# Nanobody variants against the ribonuclease E inhibitor RraB

The target, ribonuclease E inhibitor RraB from the Terrabacteria group: MSWLSKVLGGSKKQPSQQAAKGSLDQATLGQLARAGADLGKATDVVNYLYLPDEALAQEAGLELRSAGFAVQVRPAAKGPTWLARANKDMIPTAANIQQMREQFEGLASRLGGEYDGWEAAITR

The starting nanobody, numbered sequentially rather than by an antibody scheme: DVQLVESGGGLVQPGGSLRLSCAASGFTISSYTMGWFRQAPGKEREFIGGIVAGSDSTYYAVSVKGRFTISRDNSKNTLYLQMNSLRPEDTAVYYCAASKLFRSPRPWSYDYWGQGTLVTVSS

Predicted structure:
């Protein structure tokens, strides 16, 4: 269950929800553009991946660092899981965000974790 | 040197109002997404609301929506939290925080934090 669903209101959750996740990402990109972001420029994009324990979060971190992310591993702010917080500069096109989501969701599935989504800085 | 300093906390009766200030130095407040958080004793830090970098757009947690208002005075480099219709469950230490990220309720999104100001709502 994503942090954003609990605090800012939820999105629908259904078994085959790749299209629904893509709609949420497109909505987020639209909000960034309306706030003045130039979506054609690289910006800091931060991802939140939760793993069951520290060892698994460090394992995810190694894979993400080799893919070009800076990674901080920390206890989650809530509950017993561990956060792999991974960021890099990237141009936030819909295609790039979709590819990123697939990478994080794949890691979550393989390591028994949960991908909680992404945030970005506004670059104008 | 970046600093956030909250003020305006104190004891207030249920149903009362209080305005908190967060004075920022070492950076331009309008260039950051600013957030308010609170922490009651024995509880996790809770997101209250924020104001987006470079705009006047505000957003609030469900628990405070309609009672609390966030504003910013760029000429004083100061963030405000107006709290109305206060309840005993609003008793907490209140923190302001700053982030380069767009709209985040996550504490891990915030790079700079104030030391907090105590609000006690009690009859």

All structures and changes in binding described here were computed, not measured.

Trial 1. Following Leu101Pro, the target was predicted to be bound far worse than by the template, meaning the best design so far, here the starting nanobody. Leu101, in CDR3, had rested against the target's Val46, Glu119, Ala120 and Ala121, whereas the proline variant could not be placed reliably. Proline has less reach than leucine and restricts the backbone, so it probably disturbed both the packing and the shape of the loop.

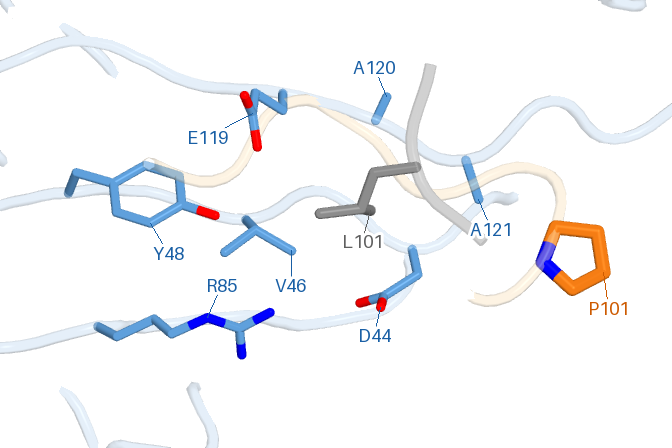
Leu101Pro laid onto the template's pose, with the old side chain gray, the new one orange, and target residues including Val46, Glu119 and Ala120 blue. Only one of the repeated predictions is pictured each time, with dashes for its possible hydrogen bonds; the description keeps to bonds found in a majority of the models.

Trial 2. With Leu101Asn, the modelled association deteriorated sharply, and no well-defined complex emerged. Asparagine is close to leucine in size, but it would bring a polar amide to the target's Val46, Ala120 and Ala121. This suggested that the patch needed a nonpolar partner.

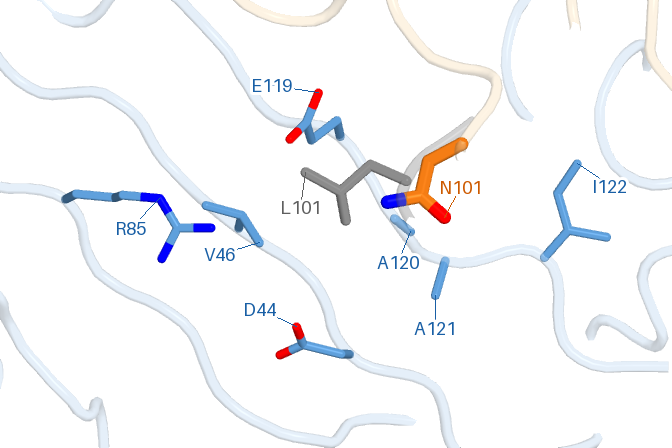
Leu101Asn beside target residues Val46, Glu119, Ala120 and Ala121.

Trial 3. Pro107Val against the template: the predicted advantage went to the variant. The CDR3 proline had made no consistent contact, while valine packed against Ala77 in a target loop. That small hydrophobic contact may explain the gain, though releasing proline's backbone constraint could also have helped. Val107 was carried forward.

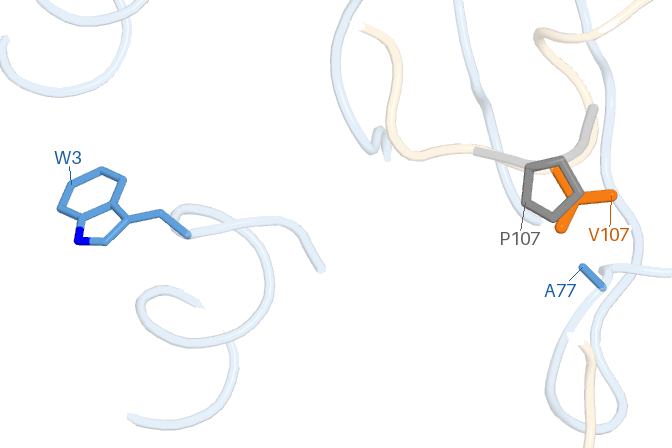
Pro107Val with the target's Trp3 and Ala77.

Trial 4. When Gly54Tyr was applied, computed binding weakened greatly. Gly54, in CDR2, had no lasting contact to lose, yet the variant had no dependable placement, so the contacts did not explain the result. The ring may have been too bulky for this turn.

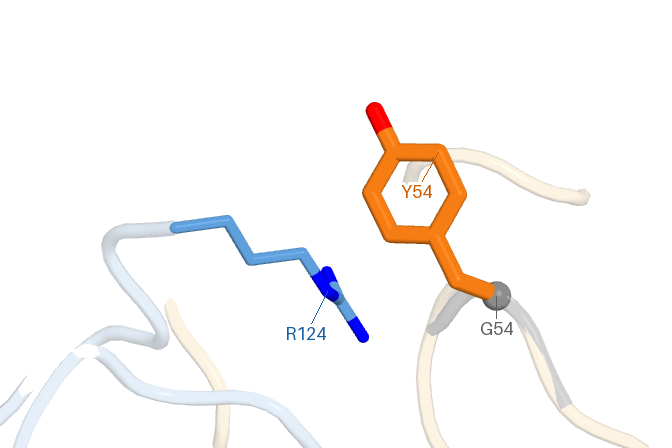
Gly54Tyr laid onto the template's pose, with the target's Arg124.

Trial 5. Ala53Gln/Ser109Gly rendered the binder much less sticky in the prediction. Ala53 in CDR2 had only grazed the target's Arg124, and Ser109 in CDR3 had hydrogen-bonded to its Tyr48 and Glu119. The double mutant found no convincing binding position. Crowding by glutamine and loss of the serine hydroxyl were both possible causes, and this trial could not separate them.

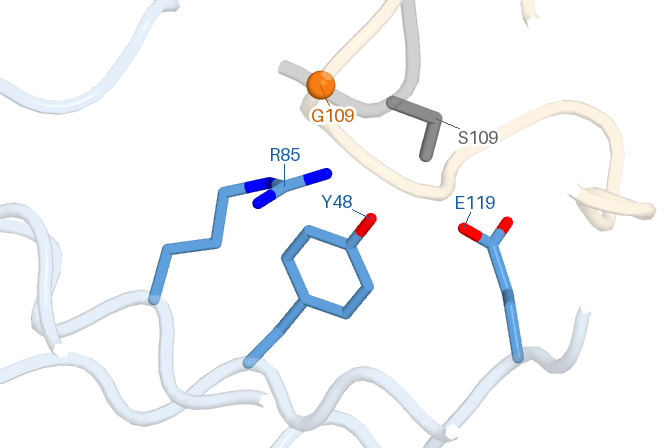
Ser109Gly laid onto the template's pose, with target residues Tyr48, Arg85 and Glu119.

Trial 6. Following Leu101Thr, the target was expected to be held far more weakly than by the template, and the geometry of the complex became uncertain. Threonine is shorter than leucine and partly polar, so it probably covered the target's Val46 and Ala120 poorly. Together with proline and asparagine, it pointed to a need for both reach and hydrophobicity here.

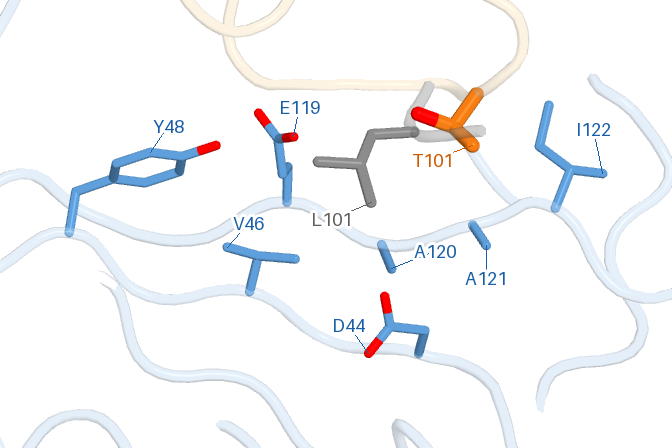
Leu101Thr among target residues Val46, Glu119, Ala120 and Ala121.

Trial 7. With Phe102Leu/Val107Glu, the predicted association fell off steeply, leaving no reliable arrangement to inspect. Phe102 in CDR3 had lain against the target's helical residues Gln31, Leu32 and Ala35 and its loop residue Ile122, while making a backbone-to-backbone hydrogen bond with Ala120. Leucine might fill that space less well, and glutamate would put a charge where Val107 had met the target's Ala77. Either mutation, or both, could have been responsible.

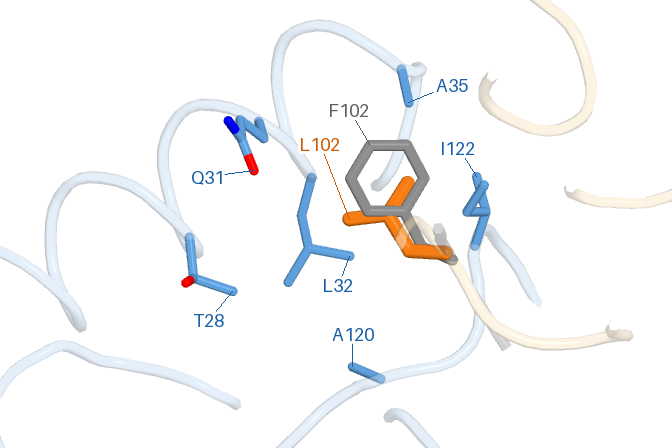
Phe102Leu with target residues Gln31, Leu32, Ala35, Ala120 and Ile122.

Trial 8. Arg106Glu against the template: the template kept a large advantage in computed binding. Arg106 in CDR3 had packed against the target's Tyr48, formed salt bridges with Asp116 and Glu119, and hydrogen-bonded to the Asp116 backbone. The variant had no settled orientation. Reversing the charge most likely turned attraction to this acidic patch into repulsion.

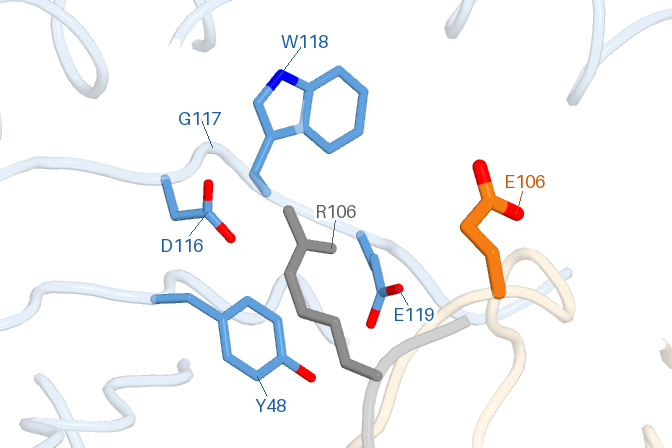
Arg106Glu laid onto the template's pose, with the target's Tyr48, Asp116 and Glu119.

Trial 9. When Ser99Thr/Pro105Glu was applied, predicted binding strengthened. Both positions lay in CDR3. Residue 99 had no regular contact before or after, and residue 105 merely brushed the target's Glu119 in either form, so the contacts offered no explanation. An effect on loop conformation was possible, but neither mutation could be credited alone. Both entered the template.

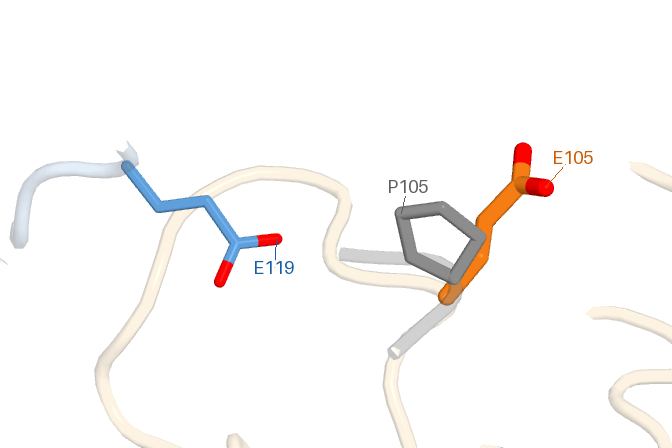
Pro105Glu beside the target's Glu119.

Trial 10. Trp108Lys left the binder with a far poorer modelled grip. The CDR3 tryptophan had packed against the target's Arg74 and Leu83 and hydrogen-bonded to the Pro75 backbone, while its own backbone bonded to Arg85. With lysine, no trustworthy complex was obtained. A flexible cation was presumably a poor substitute for the broad indole ring, especially near the target's arginines.

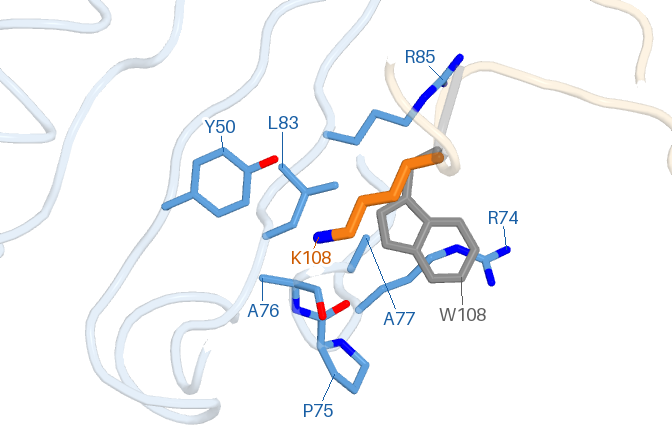
Trp108Lys laid onto the template's pose, with target residues Arg74, Pro75, Leu83 and Arg85.

Trial 11. Following Ser104Arg, the target was predicted to be bound much less well than by the template. Ser104 in CDR3 had hydrogen-bonded to the target's Glu119. Although arginine can pair with a carboxylate, the variant could not be positioned with confidence. Its long side chain may not have fitted where the small hydroxyl had sat.

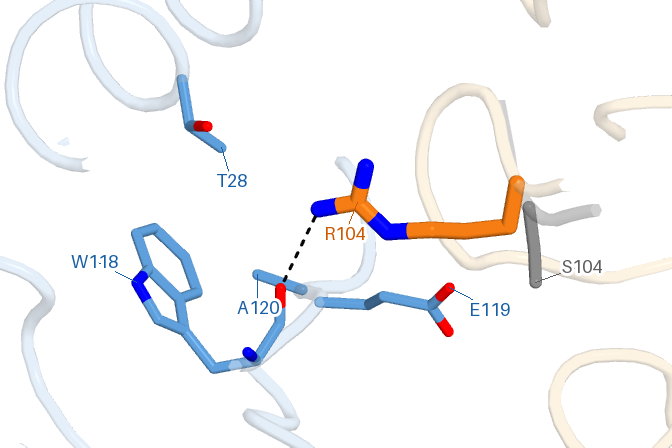
Ser104Arg with the target's Thr28, Trp118, Glu119 and Ala120.

Trial 12. With Glu105Asn/Val107Thr, the computed association worsened severely, and the binding mode became unclear. In this template, Glu105 had only skimmed the target's Glu119, and Val107 its Ala77. Such light contacts hardly accounted for so large a loss. Removing the charge at 105 or replacing a methyl with a hydroxyl at 107 may have unsettled CDR3, but neither was tested alone.

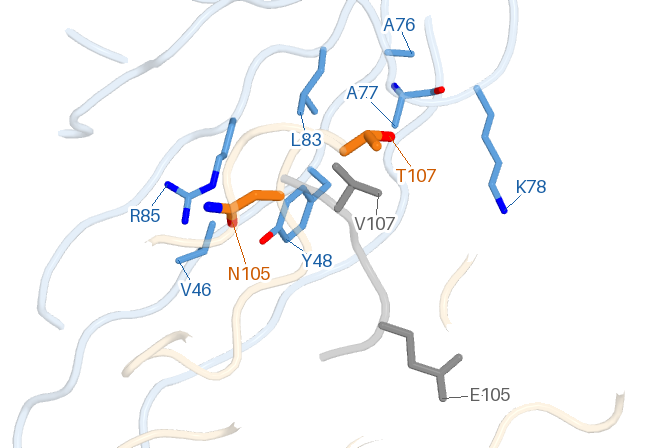
Glu105Asn/Val107Thr laid onto the template's pose, with target residues including Tyr48, Ala77 and Arg85.

Trial 13. Ser104Tyr against the template: the prediction favored the template by a wide margin. Tyrosine lost serine's hydrogen bond to the target's Glu119 and made no steady contact of its own. The binder's Arg103 gained a hydrogen bond to the target's Thr28 and packing against Glu119, but this evidently did not compensate. As with arginine, the likely lesson was that position 104 suited a small residue.

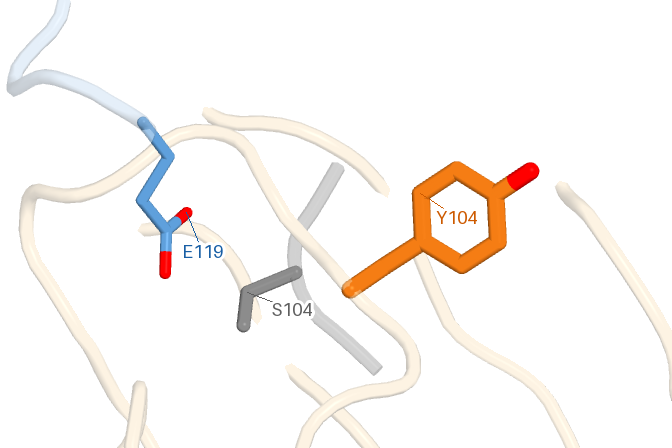
Ser104Tyr with the target's Glu119.

Trial 14. When Ser109Gly was applied alone, modelled binding grew stronger. Serine's hydrogen bonds to the target's Tyr48 and Glu119 gave way to glancing contacts with those residues and Arg85, while the binder's Asp111 gained a salt bridge to Arg85. Removing the side chain may have let CDR3 settle into that pairing. This made Ala53Gln the likelier cause of the loss in trial 5, although the template had since changed at 99 and 105. Gly109 was kept.

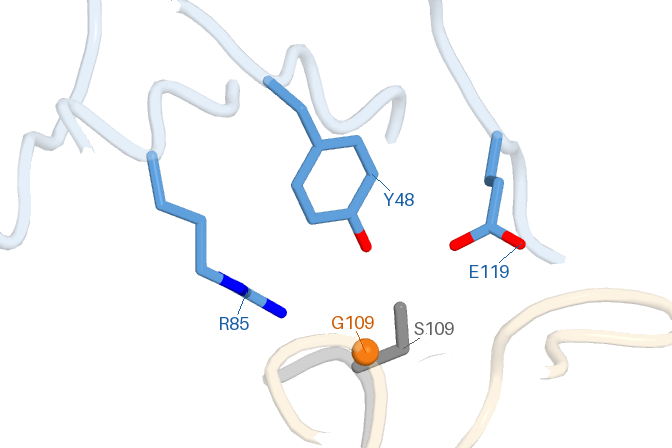
Ser109Gly with target residues Tyr48, Arg85 and Glu119.

Trial 15. Gly54Asp left the binder's predicted hold on the target about the same. Aspartate formed a salt bridge with the target's terminal Arg124, where glycine had made no stable contact. An ion pair at a mobile chain end may barely repay the cost of shedding water. The position thus tolerated a side chain, which suggested that tyrosine's problem had been its bulk. The template retained Gly54.

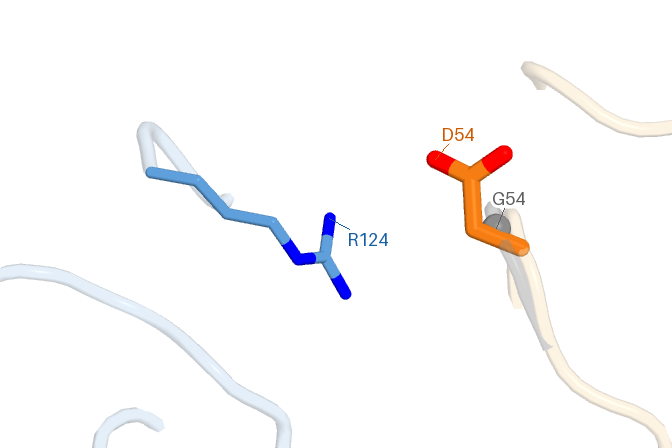
Gly54Asp beside the target's Arg124.

The best design came from trial 14 and carried Ser99Thr/Pro105Glu/Pro107Val/Ser109Gly. It was predicted to bind far better than the starting nanobody, with a confidently modelled interface.

Its sequence: DVQLVESGGGLVQPGGSLRLSCAASGFTISSYTMGWFRQAPGKEREFIGGIVAGSDSTYYAVSVKGRFTISRDNSKNTLYLQMNSLRPEDTAVYYCAATKLFRSERVWGYDYWGQGTLVTVSS

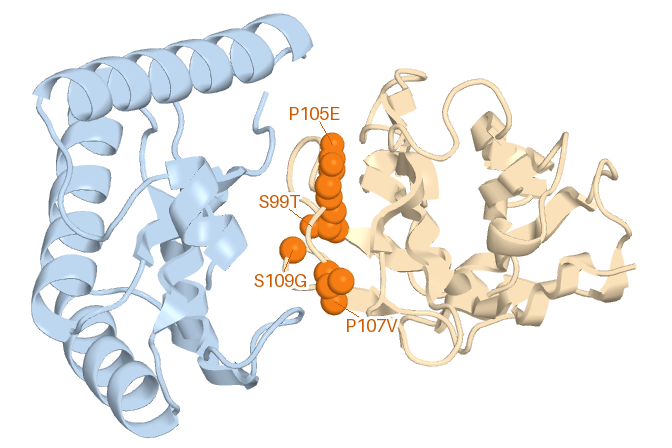
The whole final complex, with the target pale blue, the binder pale orange, and the side chains that differ from the start as orange spheres.

Against RraB, the predictions favored an interface carried by CDR3. They preferred a long aliphatic side chain at 101 against the target's Val46 and Ala120, a small hydrogen-bond donor at 104 for Glu119, arginine at 106 for Asp116 and Glu119, and tryptophan at 108 against Arg74 and Leu83. The binder's Phe102 covered the target helix around Leu32, though it was never mutated alone. Its framework residue Glu44 met the target's Lys78 and Gly79 but went untested.

Around this core, the predictions favored a small hydrophobic residue at 107 facing the target's Ala77, Thr99 and Glu105 taken together, and glycine at 109, which came with a salt bridge from Asp111 to the target's Arg85. They disfavored proline or short polar residues at 101, bulk at 54 or 104, a negative charge at 106, and lysine in place of the ring at 108.